# Fitting a nanobody to the surface of IacB

The nanobody covers a patch of the bacterial protein IacB where helices, strands and loops bring aromatic and charged side chains together. Every structure and shift in binding described here is a computer's prediction, not a laboratory observation.

Target sequence: MAVDFVPPEVPKPYRAILLGAATNGWFEASDEERREKVLPRFRQMIDEWKGMGAKVLATLDDDLFMVGQPGAPDFTWYLIFEIPSLEALAAMIQCLRKTVDGVRLDRYIRIEARLGRPFFLLESH

Starting nanobody: QVQLVETGGGLVQPGGSLRLSCTASGFTFINSIMTWYRQAPGKQRELVAVIWSKSGETNYTDSVRGRFTISRDNTKNMVYLQMNSLKPEDTAVYYCNVFWNFSWGQGTQVTVSS

Backbone model:
Amino acid sequence: MAVDFVPPEVPKPYRAILLGAATNGWFEASDEERREKVLPRFRQMIDEWKGMGAKVLATLDDDLFMVGQPGAPDFTWYLIFEIPSLEALAAMIQCLRKTVDGVRLDRYIRIEARLGRPFFLLESH
Amino acid sequence: QVQLVETGGGLVQPGGSLRLSCTASGFTFINSIMTWYRQAPGKQRELVAVIWSKSGETNYTDSVRGRFTISRDNTKNMVYLQMNSLKPEDTAVYYCNVFWNFSWGQGTQVTVSS
């Protein structure tokens, strides 16, 4: 048996889950700032992501019911994308740091990302 | 529809204590991040405290840290704010809310006279 390890190739497109949380900046902002500036910029950023080739597969607000024992920070929303490349994901995350019309999203939201492939048991051929 | 009813305000001397209560309905309380805000006359409403739903972690604005404690009772859909070592600067109408809601209840008046 050869001792060389060849990492498995992950075929494109990739699957990404983005886990979102509110920062102190969100709680400190006024209702007007949140509703009229932050949320519209967030929607605009999603459109920019789609222009980078991201495809929305699913969205979830985490506000109905919790099962298990969470040990991590409270994430409150989740977005699942199909993405064309690692470079696209990096560009998507950098959109949070852009200032557009005086709004920089990373002051109000924090995103963690997980990148992978469709779950092999249920979505492979 | 979200409904928020704040109670427990009153007149208190500096150094005194009050406990505010918030009864919440119209949403899934146990999964929601709850907040307390306050608004003094002529000023904008400001954050006082946050209590996270899943972790139970809390956070406070600097001016109340160490003096105020936010807590929740998920069986009764209630949020509390224990206010100790009250100062005249704490005089305000206090409001609770769920973190995503833009509508506010009537609030409860806290007056610290000196």

Residues are numbered sequentially along each chain, not by an antibody scheme. Initially, the binder's three binding loops (CDR1, CDR2 and CDR3) and its framework surround target Phe27. CDR1 also reaches target Asp63 to Phe65, CDR2 meets target Asp62 and Asp74, and CDR3 lies against the target helix bearing Arg35. Each candidate is made from, and compared with, the best design so far, called the incumbent.

## Candidate 1

Q: What does Asn31→Tyr + Thr35→Phe do in CDR1?

A: The candidate is predicted to bind more weakly and is dropped. In the incumbent, Asn31 hydrogen-bonds to the backbone of target Leu64, and Thr35 rests against target Phe27. The candidate cannot be placed reliably, so crowding by the new rings is only a possible explanation.

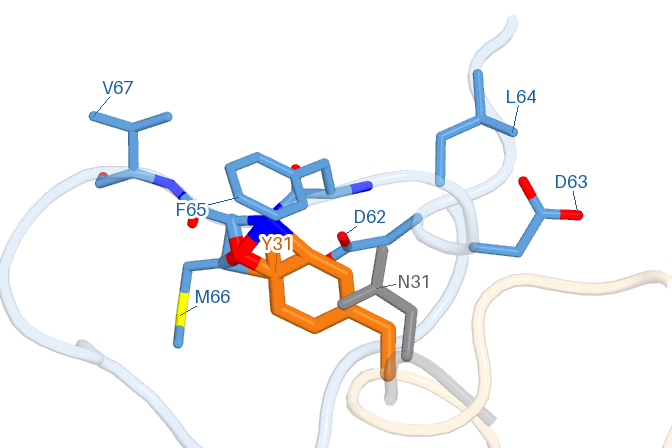
Asn31→Tyr beside target Asp62 to Val67, with the old side chain gray, the new one orange and target residues blue. Throughout, dashed lines are the polar contacts of just the one model drawn; some don't hold up in repeat predictions, and the text doesn't count them.

## Candidate 2

Q: How does Val50→Leu + Trp52→Phe fare in CDR2?

A: It is predicted to bind far more weakly, and the starting design stays. Both original residues contact target Phe27, and Trp52 also meets target Asp74. No dependable binding arrangement emerges for the replacements, suggesting that hydrophobic character alone is not enough here.

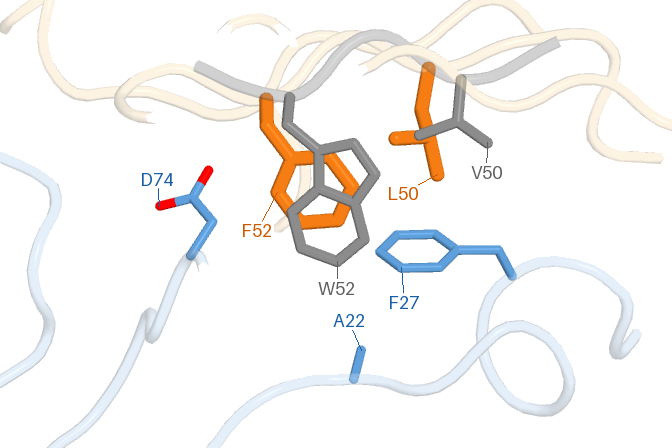
Val50→Leu + Trp52→Phe near target Ala22, Phe27 and Asp74.

## Candidate 3

Q: What follows from Phe99→Leu in CDR3?

A: Predicted binding is about the same, so the change is not kept. Leucine retains contact with target Phe27 and Thr76, and trades a backbone hydrogen bond to target Trp26 for packing against it. An aromatic ring seems dispensable at this position.

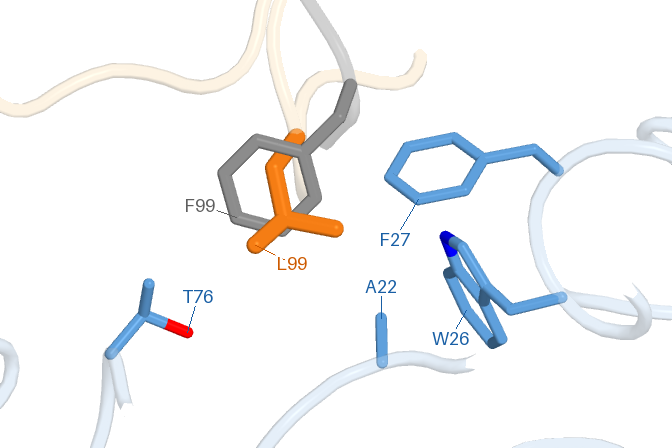
Phe99→Leu among target Ala22, Trp26, Phe27 and Thr76.

## Candidate 4

Q: What is the effect of Phe29→Lys in CDR1?

A: This candidate is predicted to bind more tightly and becomes the incumbent. Phe29 has no lasting target contact, while lysine grazes target Asp63 and Leu64. Elsewhere, binder Ile33 gains contact with target Thr76, and binder Trp100 hydrogen-bonds to target Asp61. A positive charge may suit this acidic target loop, though the benefit could be indirect.

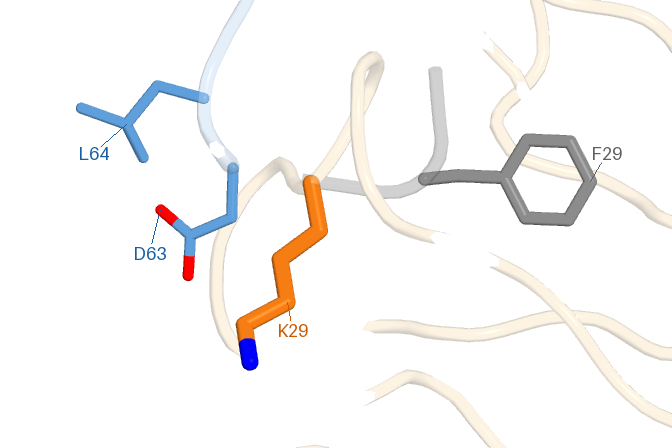
Phe29→Lys beside target Asp63 and Leu64.

## Candidate 5

Q: How does CDR2 respond to Trp52→Asn + Lys54→Met?

A: The nanobody is predicted to bind far more weakly, and neither change is kept. Lys54 makes a salt bridge with target Asp62 and hydrogen bonds to target Tyr78 and the Phe75 backbone, which methionine cannot reproduce. Asparagine also offers target Phe27 less surface than tryptophan does. Either loss could matter, but the candidate's placement is too uncertain to tell.

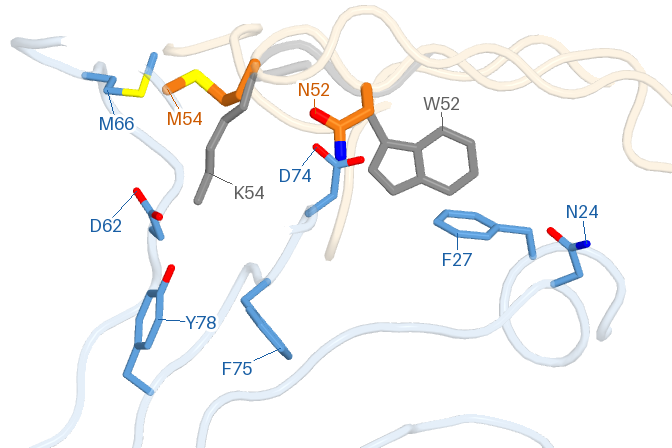
Trp52→Asn + Lys54→Met overlaid on the incumbent's pose, near target Phe27, Asp62, Asp74 and Tyr78.

## Candidate 6

Q: What happens with Ile33→Asp + Trp52→Arg, in CDR1 and CDR2?

A: Tighter binding is predicted, and both changes carry forward. Arg52 preserves the contacts with target Phe27 and Asp74 and adds a hydrogen bond to the backbone of target Ala22. Asp33 still meets target Phe27, although binder positions 33 and 99 lose target Thr76. Arginine's long, positive side chain plausibly suits a site both aromatic and acidic, but its contribution is not isolated.

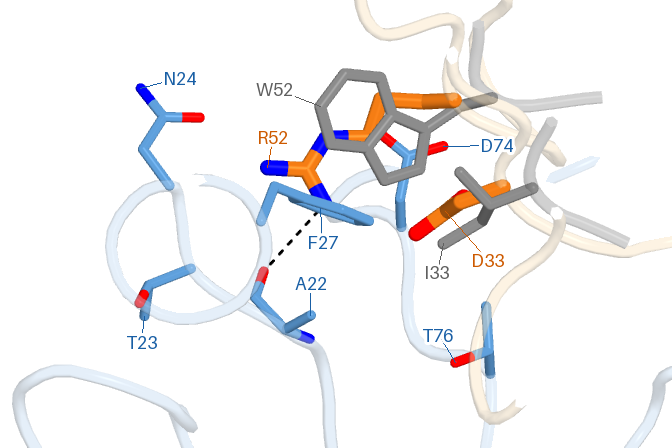
Ile33→Asp + Trp52→Arg with target Ala22, Phe27, Asp74 and Thr76.

## Candidate 7

Q: Where does Thr28→Ile + Glu57→Asn, in CDR1 and CDR2, leave the design?

A: It is predicted to bind more tightly and takes over as incumbent. Glu57 holds a negative charge near target Asp74, whereas neutral Asn57 just brushes that residue. Ile28 lightly touches target Asp63 as well as Leu64, which threonine already grazes. Relief of repulsion is a reasonable inference, although the changes are only tested together.

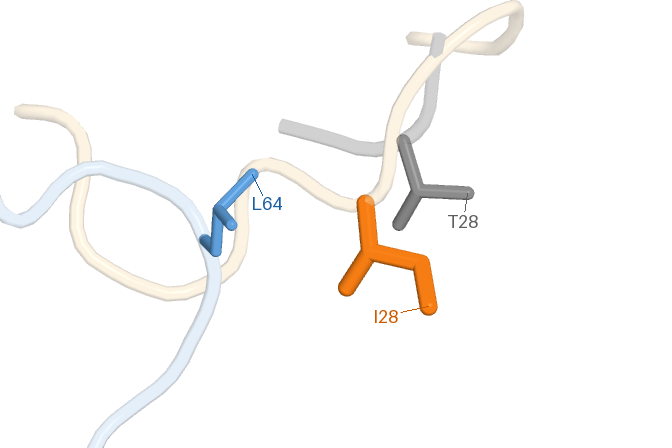
Thr28→Ile beside target Leu64.

## Candidate 8

Q: What comes of Thr35→Lys + Ser55→Asp, in CDR1 and CDR2?

A: Predicted binding is far weaker, so the incumbent stands. Ser55 hydrogen-bonds to target Asp74 through both backbone and side chain, and aspartate would bring a like charge there. Lysine puts a long, charged chain where Thr35 meets target Phe27. Both could be unfavorable, but there is no trustworthy model of this complex to check.

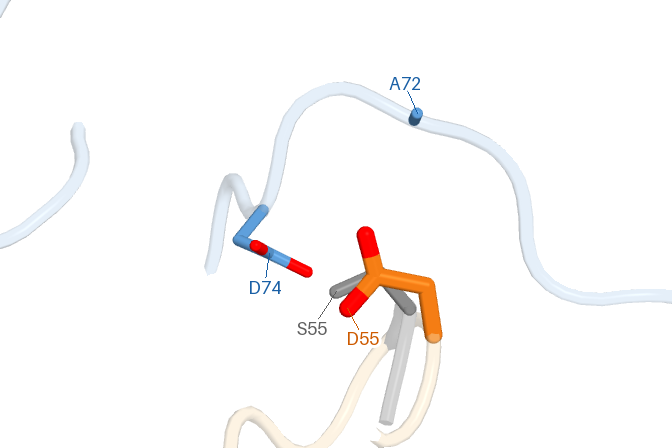
Ser55→Asp superimposed on the incumbent's pose, near target Ala72 and Asp74.

## Candidate 9

Q: How does Ser32→Ile + Trp100→Val, in CDR1 and CDR3, compare?

A: The candidate is predicted to bind more weakly and is set aside. Trp100 spans target Trp26, Leu39 and Trp77 and hydrogen-bonds to target Asp61, while valine reaches only Trp26. Ile32 loses serine's light touch on target Asp63. Contacts gained elsewhere apparently fail to offset these losses.

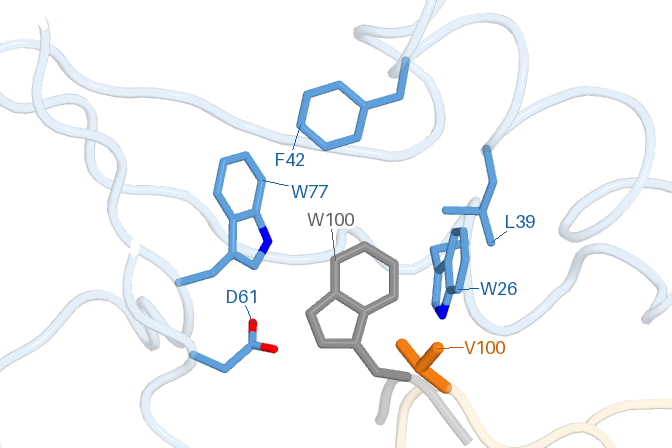
Trp100→Val among target Trp26, Leu39, Asp61 and Trp77.

## Candidate 10

Q: What does Arg52→Met + Phe102→Trp do in CDR2 and CDR3?

A: The result is predicted to bind far more weakly and is discarded. Met52 keeps target Asp74 but loses target Phe27 and the hydrogen bond to Ala22. Trp102 retains phenylalanine's contacts and adds target Arg34. The salt bridge from binder Lys29 to target Asp63 and the bond from binder Trp100 to target Asp61 also vanish, so the disturbance may be widespread.

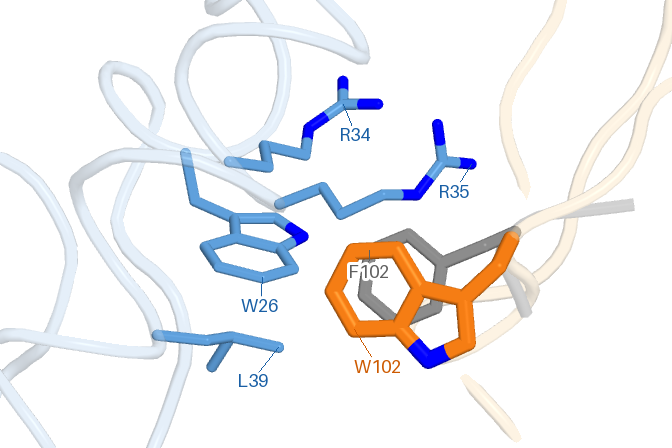
Phe102→Trp against target Trp26, Arg34, Arg35 and Leu39.

## Candidate 11

Q: What is the effect of Ile28→His in CDR1?

A: Predicted binding is essentially unchanged, and Ile28 stays. Either side chain only skims target Asp63 and Leu64, consistent with a tolerant position at the rim.

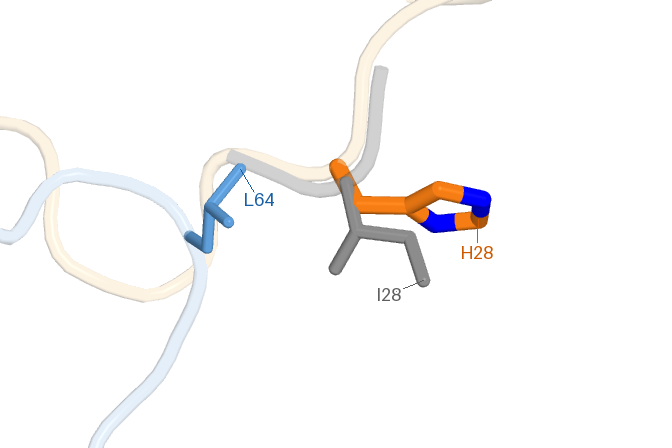
Ile28→His beside target Leu64.

## Candidate 12

Q: How does Asp33→Glu + Ser55→Asp fare in CDR1 and CDR2?

A: It is predicted to bind far more weakly and goes no further. Both new carboxylates lie near target Asp74, and the Ser55 hydrogen bonds to it disappear. Glu33 still meets target Phe27, but binder Arg52 loses its hold on target Ala22 and Phe27. Charge repulsion is the likely cause.

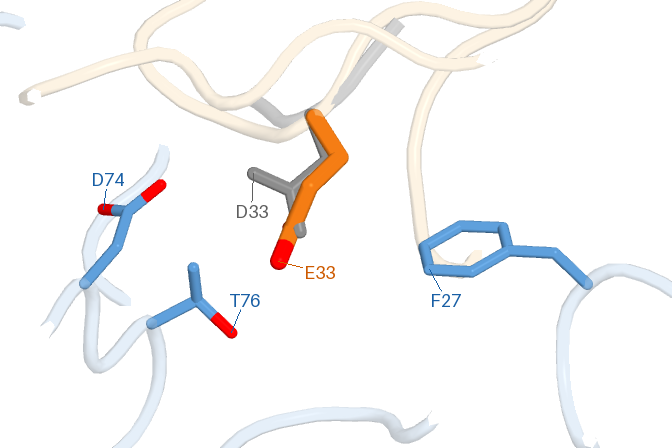
Asp33→Glu near target Phe27, Asp74 and Thr76.

## Candidate 13

Q: What follows from Thr35→Leu + Lys54→Arg, in CDR1 and CDR2?

A: Weaker binding is predicted, leaving the incumbent in place. Leu35 still contacts target Phe27, and Arg54 keeps the salt bridge with target Asp62. However, lysine's hydrogen bond to the target Phe75 backbone goes, as does the bridge from binder Lys29 to target Asp63. Side-chain shape may matter here as well as charge.

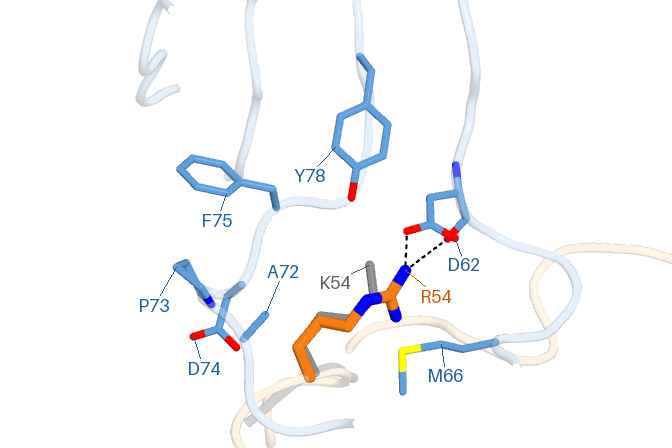
Lys54→Arg among target Asp62, Met66, Pro73, Asp74 and Phe75.

## Candidate 14

Q: What happens with Ser53→Thr in CDR2?

A: The candidate is predicted to bind about equally well and is not adopted. Serine only grazes target Thr76, and threonine has no persistent partner. Gains and losses nearby seem to cancel: binder Lys54, for example, gains a hydrogen bond to target Tyr78 but leaves target Asp74.

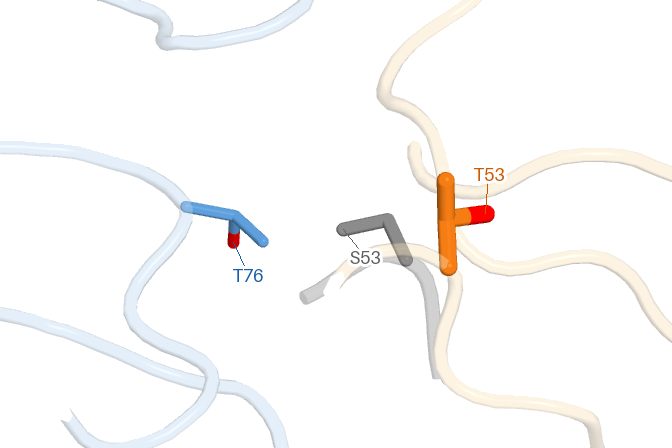
Ser53→Thr beside target Thr76.

## Candidate 15

Q: How does Ser55→Leu + Phe99→Tyr, in CDR2 and CDR3, compare?

A: This pair is predicted to bind more weakly, so the incumbent holds. Tyr99 adds a hydrogen bond to target Trp77, and Leu55 reaches target Pro70 and Ala72. Yet serine's side-chain bond to target Asp74 is lost, along with the links from binder Lys29 and Trp100 to target Asp63 and Asp61, respectively. Those polar losses may outweigh the additions.

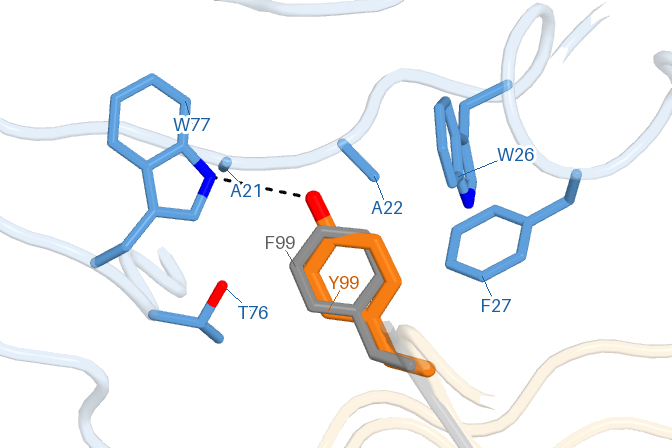
Phe99→Tyr among target Ala22, Trp26, Phe27, Thr76 and Trp77.

## Candidate 16

Q: What comes of Ile28→Val + Phe102→Leu, in CDR1 and CDR3?

A: Predicted binding hardly moves, and neither change is retained. Val28 gives up an already faint contact. Leu102 loses target Trp26 and Leu39, but lies against target Arg34 and Arg35 and bonds to the latter through its own backbone, perhaps an even trade.

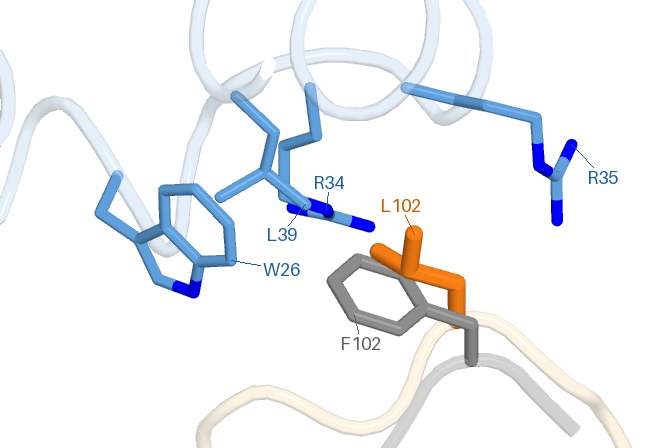
Phe102→Leu near target Trp26, Arg34, Arg35 and Leu39.

## Candidate 17

Q: What does Asn31→Leu + Ser55→Ala do in CDR1 and CDR2?

A: The nanobody is predicted to bind more weakly, and both changes are dropped. Leu31 settles against target Leu64, Phe65 and Met66 but lacks asparagine's hydrogen bond to the target Asp62 backbone. Ala55 keeps only the backbone bond to target Asp74. Nonpolar contact again seems a poor substitute for these hydrogen bonds.

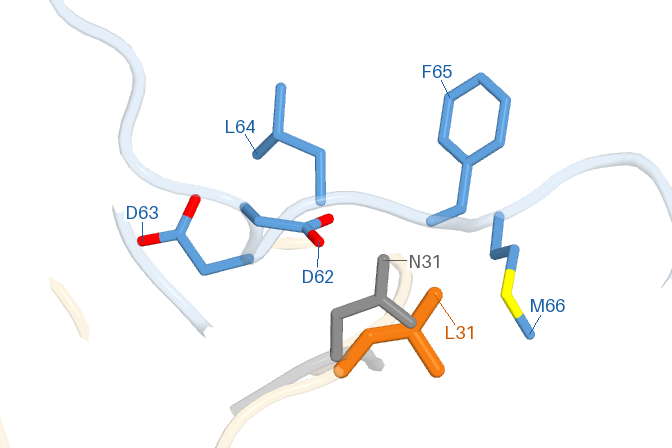
Asn31→Leu along target Asp62 to Met66.

## Candidate 18

Q: Where does Ser32→Asn + Phe99→Leu, in CDR1 and CDR3, leave the design?

A: It is predicted to bind more tightly and becomes the incumbent. Asn32 nestles against target Asp63 and Thr76, where serine only brushes Asp63. Leu99 keeps target Ala22, Trp26 and Phe27 but loses Trp77, and binder Asn31 and Lys54 each give up a hydrogen bond to the target backbone. Since Phe99→Leu alone is neutral in candidate 3, Asn32 may supply the gain, though the surrounding sequence now differs.

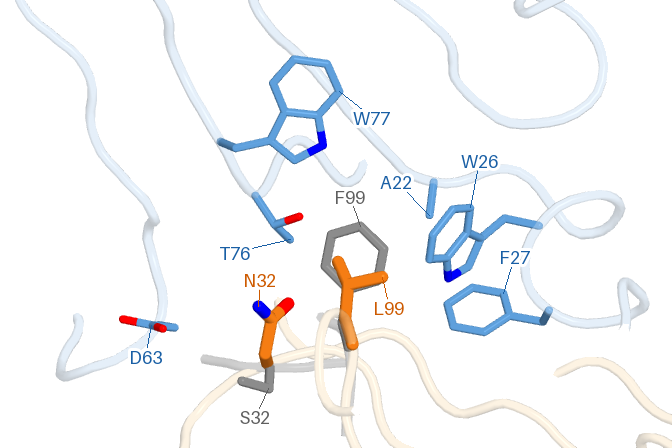
Ser32→Asn + Phe99→Leu with target Ala22, Trp26, Phe27, Asp63 and Thr76.

## Candidate 19

Q: How does Arg52→Leu + Leu99→Ile fare in CDR2 and CDR3?

A: The candidate is predicted to bind more weakly, so the incumbent remains. Leu52 contacts target Phe27 and Asp74 but cannot make arginine's hydrogen bonds to target Asn24 and the Ala22 backbone. Ile99 loses target Trp26. Either loss may contribute.

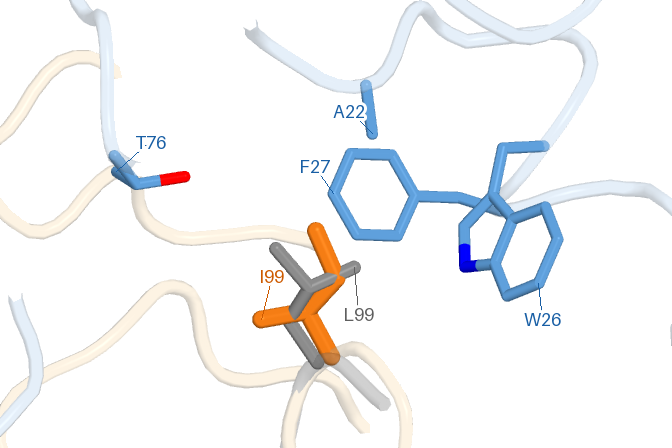
Leu99→Ile among target Ala22, Trp26, Phe27 and Thr76.

## What IacB wants from a binder

Candidate 18 is the best overall and is predicted to bind far more tightly than the start, with a confidently modelled interface. It carries Thr28→Ile + Phe29→Lys + Ser32→Asn + Ile33→Asp + Trp52→Arg + Glu57→Asn + Phe99→Leu.

Final sequence: QVQLVETGGGLVQPGGSLRLSCTASGFIKINNDMTWYRQAPGKQRELVAVIRSKSGNTNYTDSVRGRFTISRDNTKNMVYLQMNSLKPEDTAVYYCNVLWNFSWGQGTQVTVSS

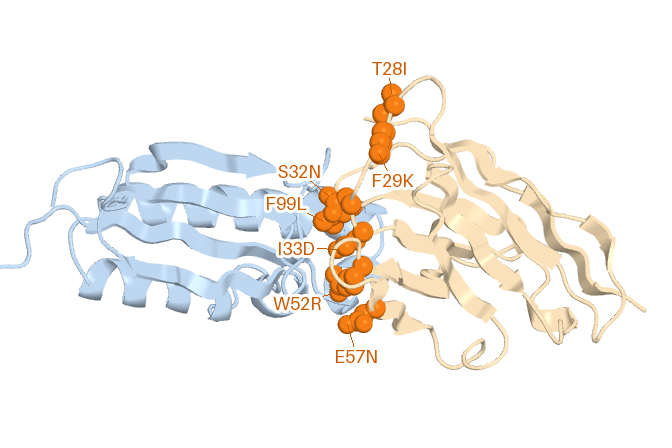
The final complex, with the target pale blue, the binder pale orange and side chains that differ from the start as orange spheres.

The predictions favor surrounding target Phe27 with modest side chains at binder positions 33, 35 and 50, plus leucine or phenylalanine at 99, supported by framework Tyr37 and Leu47. Binder Trp100 and Phe102 extend the hydrophobic cover to target Trp26, although leucine appears tolerable at 102.

Facing the acidic target loops, they favor positive or neutral polar binder residues: Arg52 beside target Asp74 and bonded to Ala22 and Asn24, Lys54 paired with target Asp62, Ser55 bonded to target Asp74, and Lys29, Asn31 and Asn32 near target Asp63. Binder positions 28 and 53 look more forgiving.

They disfavor negative charge close to target Asp74, larger side chains at binder position 35, and nonpolar replacements for the hydrogen-bonding residues at 31, 52, 54 and 55. Most of these preferences come from paired changes, so each residue's individual share remains an inference.